The target is the sulfurtransferase TusA from Marinomonas: MLNVQQYDVILDAKEDRCPMPLLKLKLALAKMAVGETICVYATDEGSLKDIPHFLALVGLPLVEQGEQDSIFHFVIRKQES

The starting nanobody, numbered sequentially along its chain: QVQLQESGGGLVQAGGSLRLSCAASAALSRINLVGWYRQAPGKERAAAAAASSSGSTGAADSVKGRFTISRDNAKNTVYLQMNSLKPEDTAVYYCAADLYDNLLPLYWGQGTQVTVSS

A model of the two together, with the target as the first chain:
Amino acid sequence: MLNVQQYDVILDAKEDRCPMPLLKLKLALAKMAVGETICVYATDEGSLKDIPHFLALVGLPLVEQGEQDSIFHFVIRKQES
Amino acid sequence: QVQLQESGGGLVQAGGSLRLSCAASAALSRINLVGWYRQAPGKERAAAAAASSSGSTGAADSVKGRFTISRDNAKNTVYLQMNSLKPEDTAVYYCAADLYDNLLPLYWGQGTQVTVSS
């Protein structure tokens, strides 16, 4: 039995089109404490490029990334910037 | 560094329109992502609309079809056209942007009040 997601913040961007999921993620990250995790849910395929690209540029590794039933998820841990 | 200054807020009757402006102190070519957030009384600040440098735009579900974001590179200004306004759109509206050479922080304007009367 899996409790698949125990995250400090859940960002539901499933009804958003790019670049709205990224805009929402940046606001959420700014409000999070170091060490907290956020899981982003998205359905717009542009997020498959935009979110990992942003994270790579700012040095925040993806903890987890996946897809189920055409819903993408991205797990990020807030680190010292 | 970039400074953002919003204008165009005010009091408007439900069903009316307003156009907000966000003047940037740097050329828009240096901005990767720009957007409008809003914070209603007693609520958290939330994303309303966004535009990327590649030309893609989006709006939150609650304002989709009513709010349109656009950029004017010649004037270094971003606009939010708000149509069919509702009392629940009452909020302080903030412009925010990043820069290509420093993508992590968002730079914020001071905010402009929009009040929609019923």

Every structure and outcome here comes from computation, and none has been confirmed by experiment.

## Mutant 1

We begin with S to E at position 56 in CDR2, plus D to F at 98 and L to I at 104 in CDR3. S56 grazes the target's C18 and P19, D98 forms a salt bridge with its K26, and L104 lies against its V58 and S81.

The mutant is predicted to bind far worse, with no reliable pose. Removing the charge that pairs with K26 may contribute.

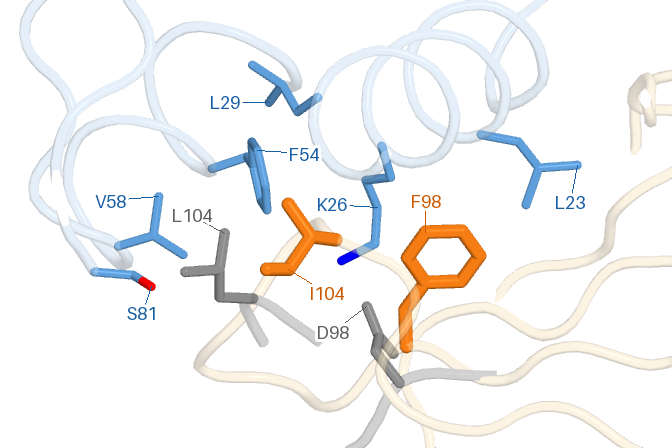
L to I at 104 and D to F at 98, overlaid on the earlier pose near target K26 and V58, with old side chains gray, new ones orange and target residues blue. The close-ups each come from a single predicted structure, whose polar contacts are dashed; only those that persist from model to model count as bonds in the text.

## Mutant 2

Next come N to F at position 32 in CDR1, S to N at 54, S to T at 56 and L to P at 103. N32 and S54 make no steady contact, and S56 only a marginal one. L103 touches the target's L57 and V58 and hydrogen-bonds through its backbone to K26.

This combination is predicted to bind better and becomes the current lead. F32 settles against target L22, H53, F54 and L57, while P103 keeps the old contacts and adds F54. T56 rests on target C18 and P19, and N54 stays free. Covering a largely hydrophobic helical patch probably helps, though no mutation is tested alone.

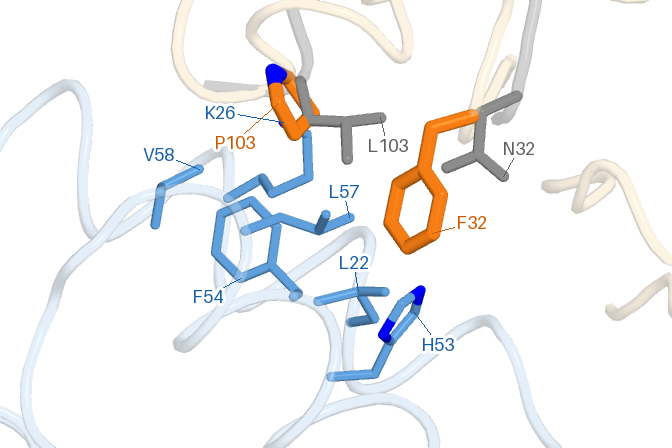
L to P at 103 and N to F at 32, beside target L22, H53, F54 and L57.

## Mutant 3

Now we take S to F at position 52, Y to F at 100 and L to V at 104. These residues touch the target's P19, L57 and V58, respectively.

The set is computed to be strongly unfavorable, and its placement is uncertain. A phenyl ring may not fit where serine meets P19.

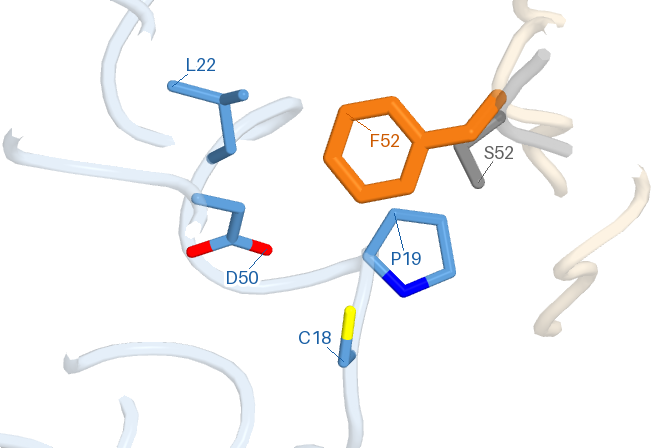
S to F at 52, near target C18, P19 and L22.

## Mutant 4

Here the mutations are G to N at position 58, Y to L at 100 and N to D at 102. G58 skims the target's C18, P19 and M20, Y100 leans on its L57, and N102 has no steady partner.

The prediction is for better binding, so this becomes the current lead. N58 lies against target R17 and C18 and hydrogen-bonds to the C18 backbone. The binder's A50 also gains contact with P19, and its D61 with E15. Since neither L100 nor D102 makes steady contact, the amide gripping the target's loop is the likeliest contributor.

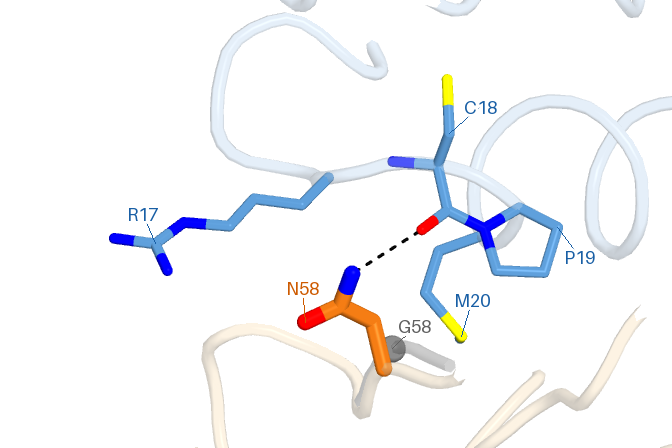
G to N at 58, alongside target R17, C18, P19 and M20.

## Mutant 5

Consider L to W at position 33, A to I at 51, D to W at 98 and L to W at 104. L33 sits against target P19, L22, L23 and K26. A51 brushes P19, D98 pairs with K26, and L104 meets V58.

Predicted binding is much worse, and no dependable pose emerges. Three tryptophans may simply overfill the interface.

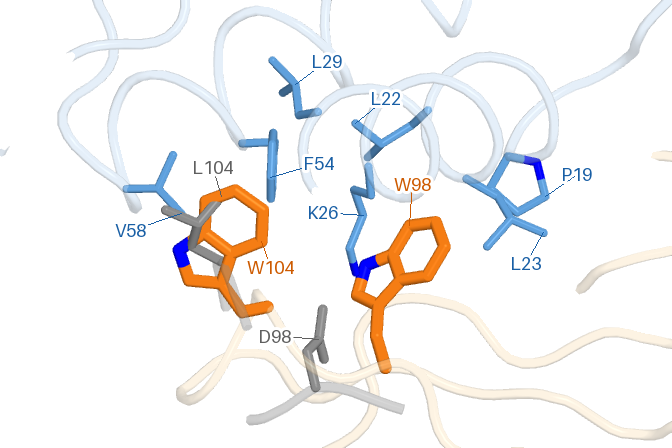
L to W at 104 and D to W at 98, near target L23, K26 and V58.

## Mutant 6

This mutant carries T to I at position 57, D to E at 98 and P to V at 103. T57 grazes target C18 and P19, D98 holds the salt bridge, and P103 contacts target K26, L57 and V58.

It is computed to be highly unfavorable, without a settled pose. Keeping the negative charge is not enough here; glutamate's extra length or the loss of proline's rigidity could matter.

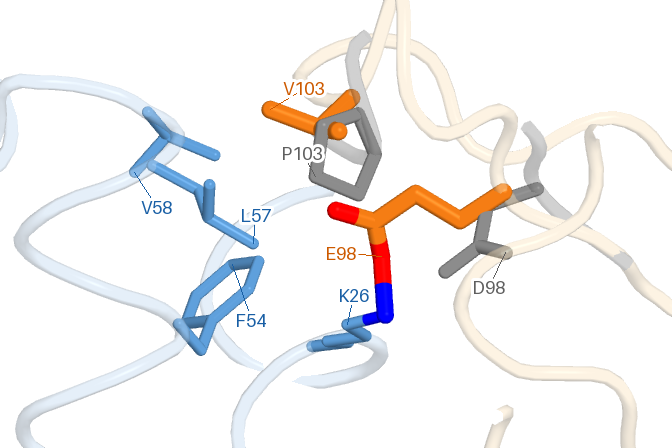
P to V at 103 and D to E at 98, near target K26, L57 and V58.

## Mutant 7

We turn to L to I at position 33, A to T at 59 and D to N at 98. L33 and D98 both touch the target's K26, with L33 also covering P19, L22 and L23. A59 just reaches its M20.

These modest substitutions are predicted to bind far worse, leaving the pose unresolved. Isoleucine branches closer to the backbone than leucine, which may spoil a close fit.

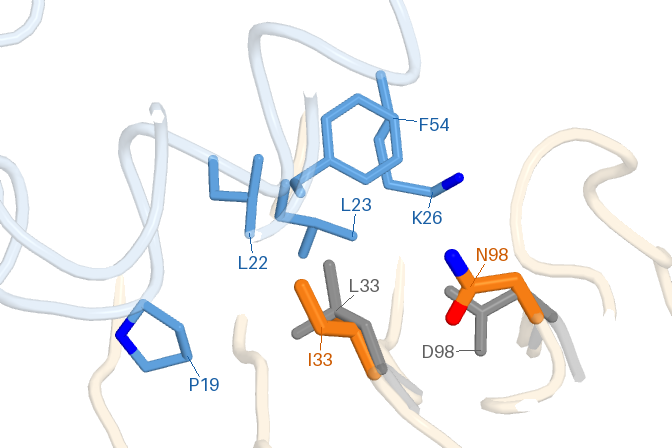
L to I at 33 and D to N at 98, near target L22, L23 and K26.

## Mutant 8

Three positions return to their starting residues: T to S at position 56, N to G at 58 and P to L at 103. T56 rests on target P19, N58 on R17 and C18, and P103 on K26, L57 and V58.

The result is predicted to bind worse. S56 and G58 only skim the target's loop, and the hydrogen bond to C18 disappears. L103 keeps proline's contacts, yet the binder's F32 loses H53, F54 and L57, suggesting that these positions help seat it.

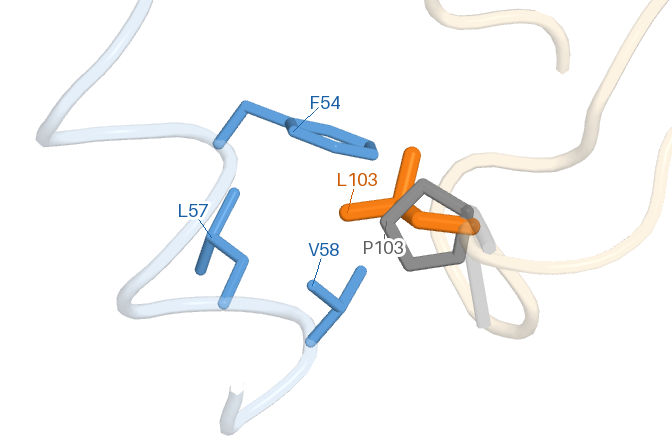
P to L at 103, beside target F54, L57 and V58.

## Mutant 9

Next are N to Y at position 58, A to Y at 59 and L to Q at 106. N58 bonds to the target's C18 backbone, A59 brushes M20, and L106 lies along K26.

The computed effect is very unfavorable, with no trustworthy pose. Adjacent tyrosines may crowd the target's loop, and glutamine offers less hydrophobic cover for the lysine's carbon chain.

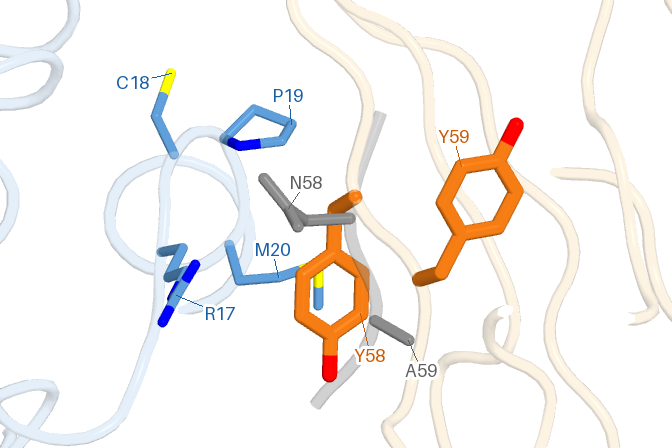
N to Y at 58 and A to Y at 59, near target R17, C18 and M20.

## Mutant 10

Now take R to S at position 30, V to M at 34 and D to T at 98. R30 and V34, in CDR1, have no steady target contact, while D98 forms the salt bridge to K26.

This mutant is predicted to bind better and takes over as the current lead. T98 touches and hydrogen-bonds to target K26. The binder's P105 backbone gains a bond to that lysine, while L33 loses touch with it. The salt bridge is thus dispensable, perhaps because a compact hydroxyl lets CDR3 close around K26. S30 and M34 make no steady contact but could act indirectly.

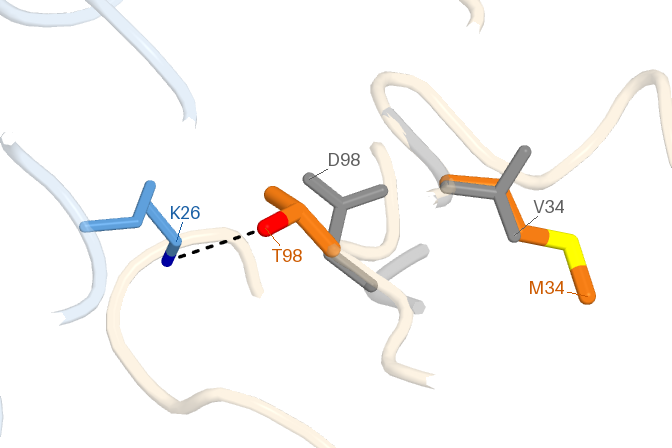
D to T at 98 and V to M at 34, shown with target K26.

## Mutant 11

Here we have L to I at position 33, G to Y at 35, N to Q at 58 and P to I at 103. L33 covers target P19, L22 and L23, and G35 grazes L23. N58 holds R17 and C18, and P103 meets K26, L57 and V58.

Binding is predicted to be far worse, and the pose is uncertain. There may be no room for tyrosine next to L23.

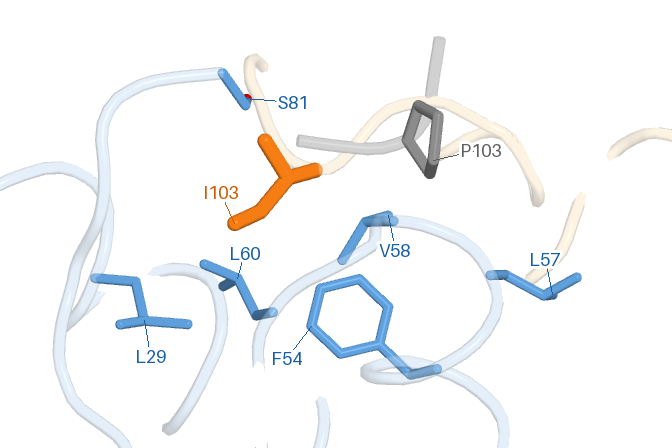
P to I at 103, near target F54, L57 and V58.

## Mutant 12

The mutations are A to W at position 59, P to L at 103 and L to I at 104. A59 barely reaches target M20. The backbones of P103 and L104 both bond to K26, and P103 also touches L57 and V58.

Together they are computed to be strongly unfavorable, with no firm placement. Altering two neighbors may reshape the backbone that holds K26, though tryptophan's bulk could also be responsible.

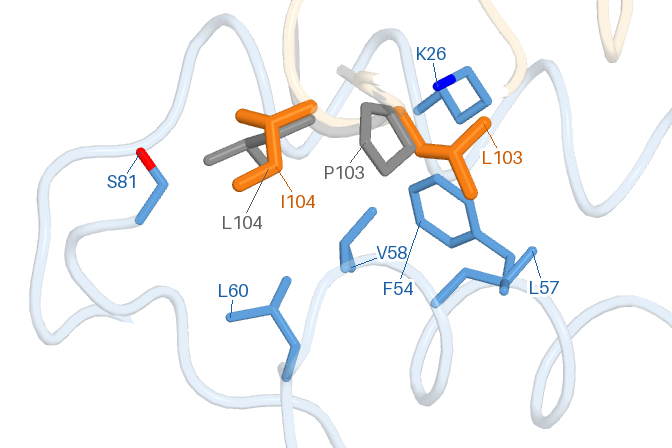
P to L at 103 and L to I at 104, near target K26, L57 and V58.

## Mutant 13

We move to L to G at position 33, G to H at 35 and A to V at 51. L33 lies on target P19, L22 and L23, while G35 and A51 lightly touch L23 and P19, respectively.

Much worse binding is predicted, without a credible pose. Glycine removes a central hydrophobic side chain, and histidine may obstruct L23.

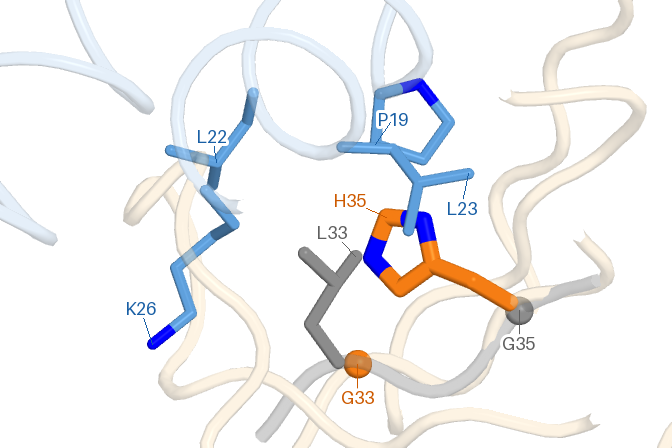
L to G at 33 and G to H at 35, overlaid on the earlier pose near target P19, L22 and L23.

## Mutant 14

This one combines L to I at position 33, P to V at 103 and L to Y at 106. L33 contacts target P19, L22 and L23. P103 and L106 both contact K26, with P103 also reaching L57 and V58.

It is predicted to bind far worse and cannot be placed reliably. Every mutant carrying I33 or V103 has fared poorly, hinting that shape matters beyond hydrophobicity.

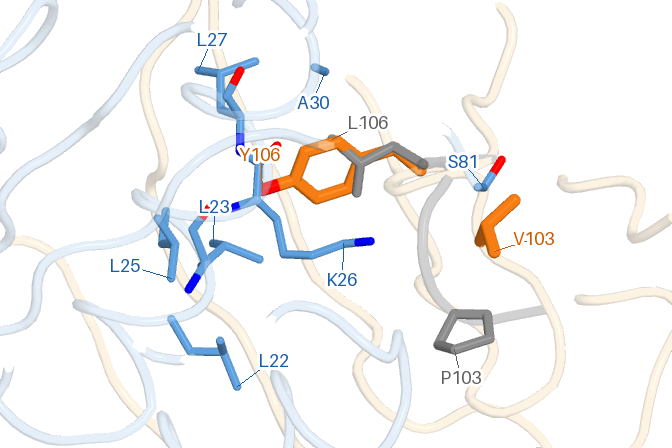
P to V at 103 and L to Y at 106, overlaid on the earlier pose near target K26, L27 and A30.

## Mutant 15

Now come F to D at position 32, N to D at 58 and P to L at 103. F32 covers target L22, H53, F54 and L57, N58 bonds to C18, and P103 meets K26, L57 and V58.

The combination is computed to be very unfavorable, its pose undetermined. D32 would put a charge against a hydrophobic patch, and D58 cannot donate a side-chain hydrogen bond as asparagine can.

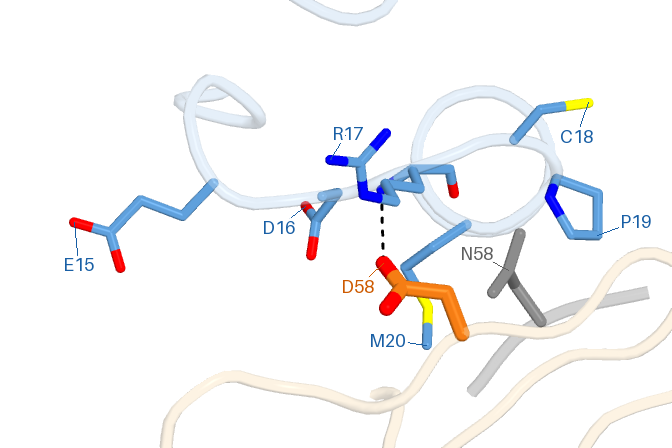
N to D at 58, near target D16, R17 and C18.

## Mutant 16

We try T to S at position 56, N to S at 58, L to Y at 100 and P to L at 103. T56 touches target P19, N58 holds R17 and C18, L100 grazes L57, and P103 contacts K26, L57 and V58.

The mutant is predicted to bind much worse. Yet S58 hydrogen-bonds to the target backbone at R17, C18 and M20, L103 keeps proline's contacts, and the binder's A50 and L104 gain M20 and S81, respectively. S56 only skims P19, Y100 has no steady partner, and the binder's P105 loses its bond to K26. These contacts do not readily explain so large a drop.

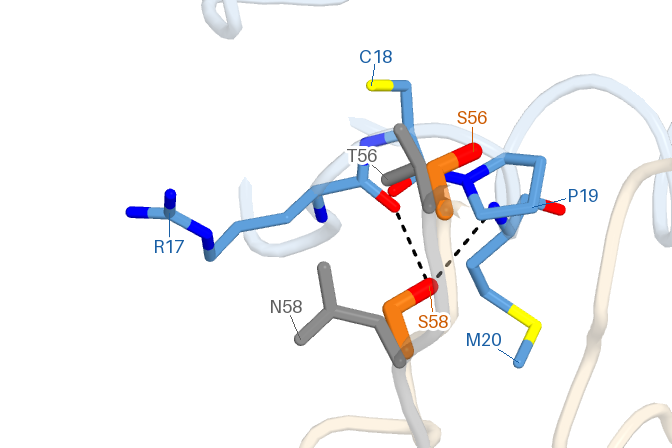
N to S at 58 and T to S at 56, beside target R17, C18, P19 and M20.

## Mutant 17

Take G to Y at position 35, A to L at 50, L to G at 104 and P to A at 105. G35 grazes target L23, A50 rests on P19 and L23, and the L104 and P105 backbones bond to K26.

The computed outcome is highly unfavorable, with no convincing pose. Larger residues may crowd L23, while a more flexible CDR3 may hold K26 poorly.

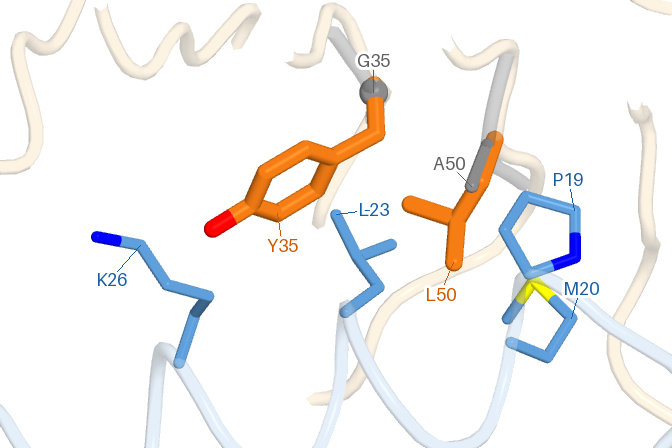
A to L at 50 and G to Y at 35, overlaid on the earlier pose near target P19 and L23.

## Mutant 18

Here we make S to F at position 52, T to W at 56, T to D at 98 and P to V at 103. S52 and T56 touch target P19, T98 and P103 bond to K26, and P103 also meets L57 and V58.

Predicted binding is far worse, and the pose is unreliable. Although aspartate is back at 98, two aromatic rings beside P19 may prevent a close approach.

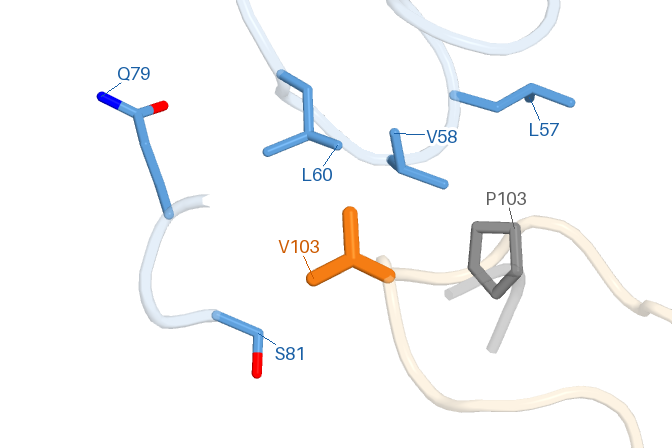
P to V at 103, overlaid on the earlier pose near target L57, V58 and L60.

## What this target wants

The best design is mutant 10, which also carries the mutations of mutants 2 and 4. It is predicted to bind far better than the starting nanobody, with a confidently modelled interface: QVQLQESGGGLVQAGGSLRLSCAASAALSSIFLMGWYRQAPGKERAAAAAASSNGTTNAADSVKGRFTISRDNAKNTVYLQMNSLKPEDTAVYYCAATLLDDPLPLYWGQGTQVTVSS

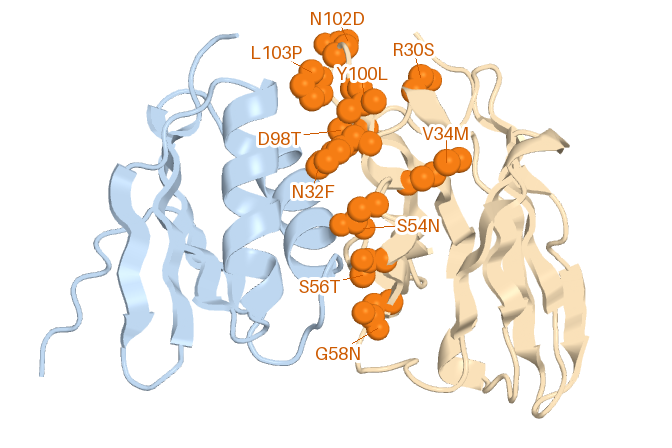
The final complex, with the target pale blue, the binder pale orange and side chains that differ from the start as orange spheres.

The predictions favor hydrophobic cover for the target's helices: an aromatic F32 against L22, H53, F54 and L57, leucine at 33 over P19, L22 and L23, and proline at 103 against L57 and V58. In the binder's framework, which is never varied, Y37, A47 and W108 cover target L23, K24 and L27, and E44 pairs with K31.

Around the target's K26, they favor neutral hydrogen bonding from T98 and the backbone of binder positions 103 to 105, with L106 alongside. Along the target's loop from R17 to P19, they favor small residues at binder positions 50, 52 and 56, and asparagine at 58.

They disfavor bulk at binder positions 35, 50, 52 and 59, aromatics at 98, a charge at 32, and replacing L33, P103 or L104, even with similar residues. Because the mutations always come in groups, each of these preferences remains an inference.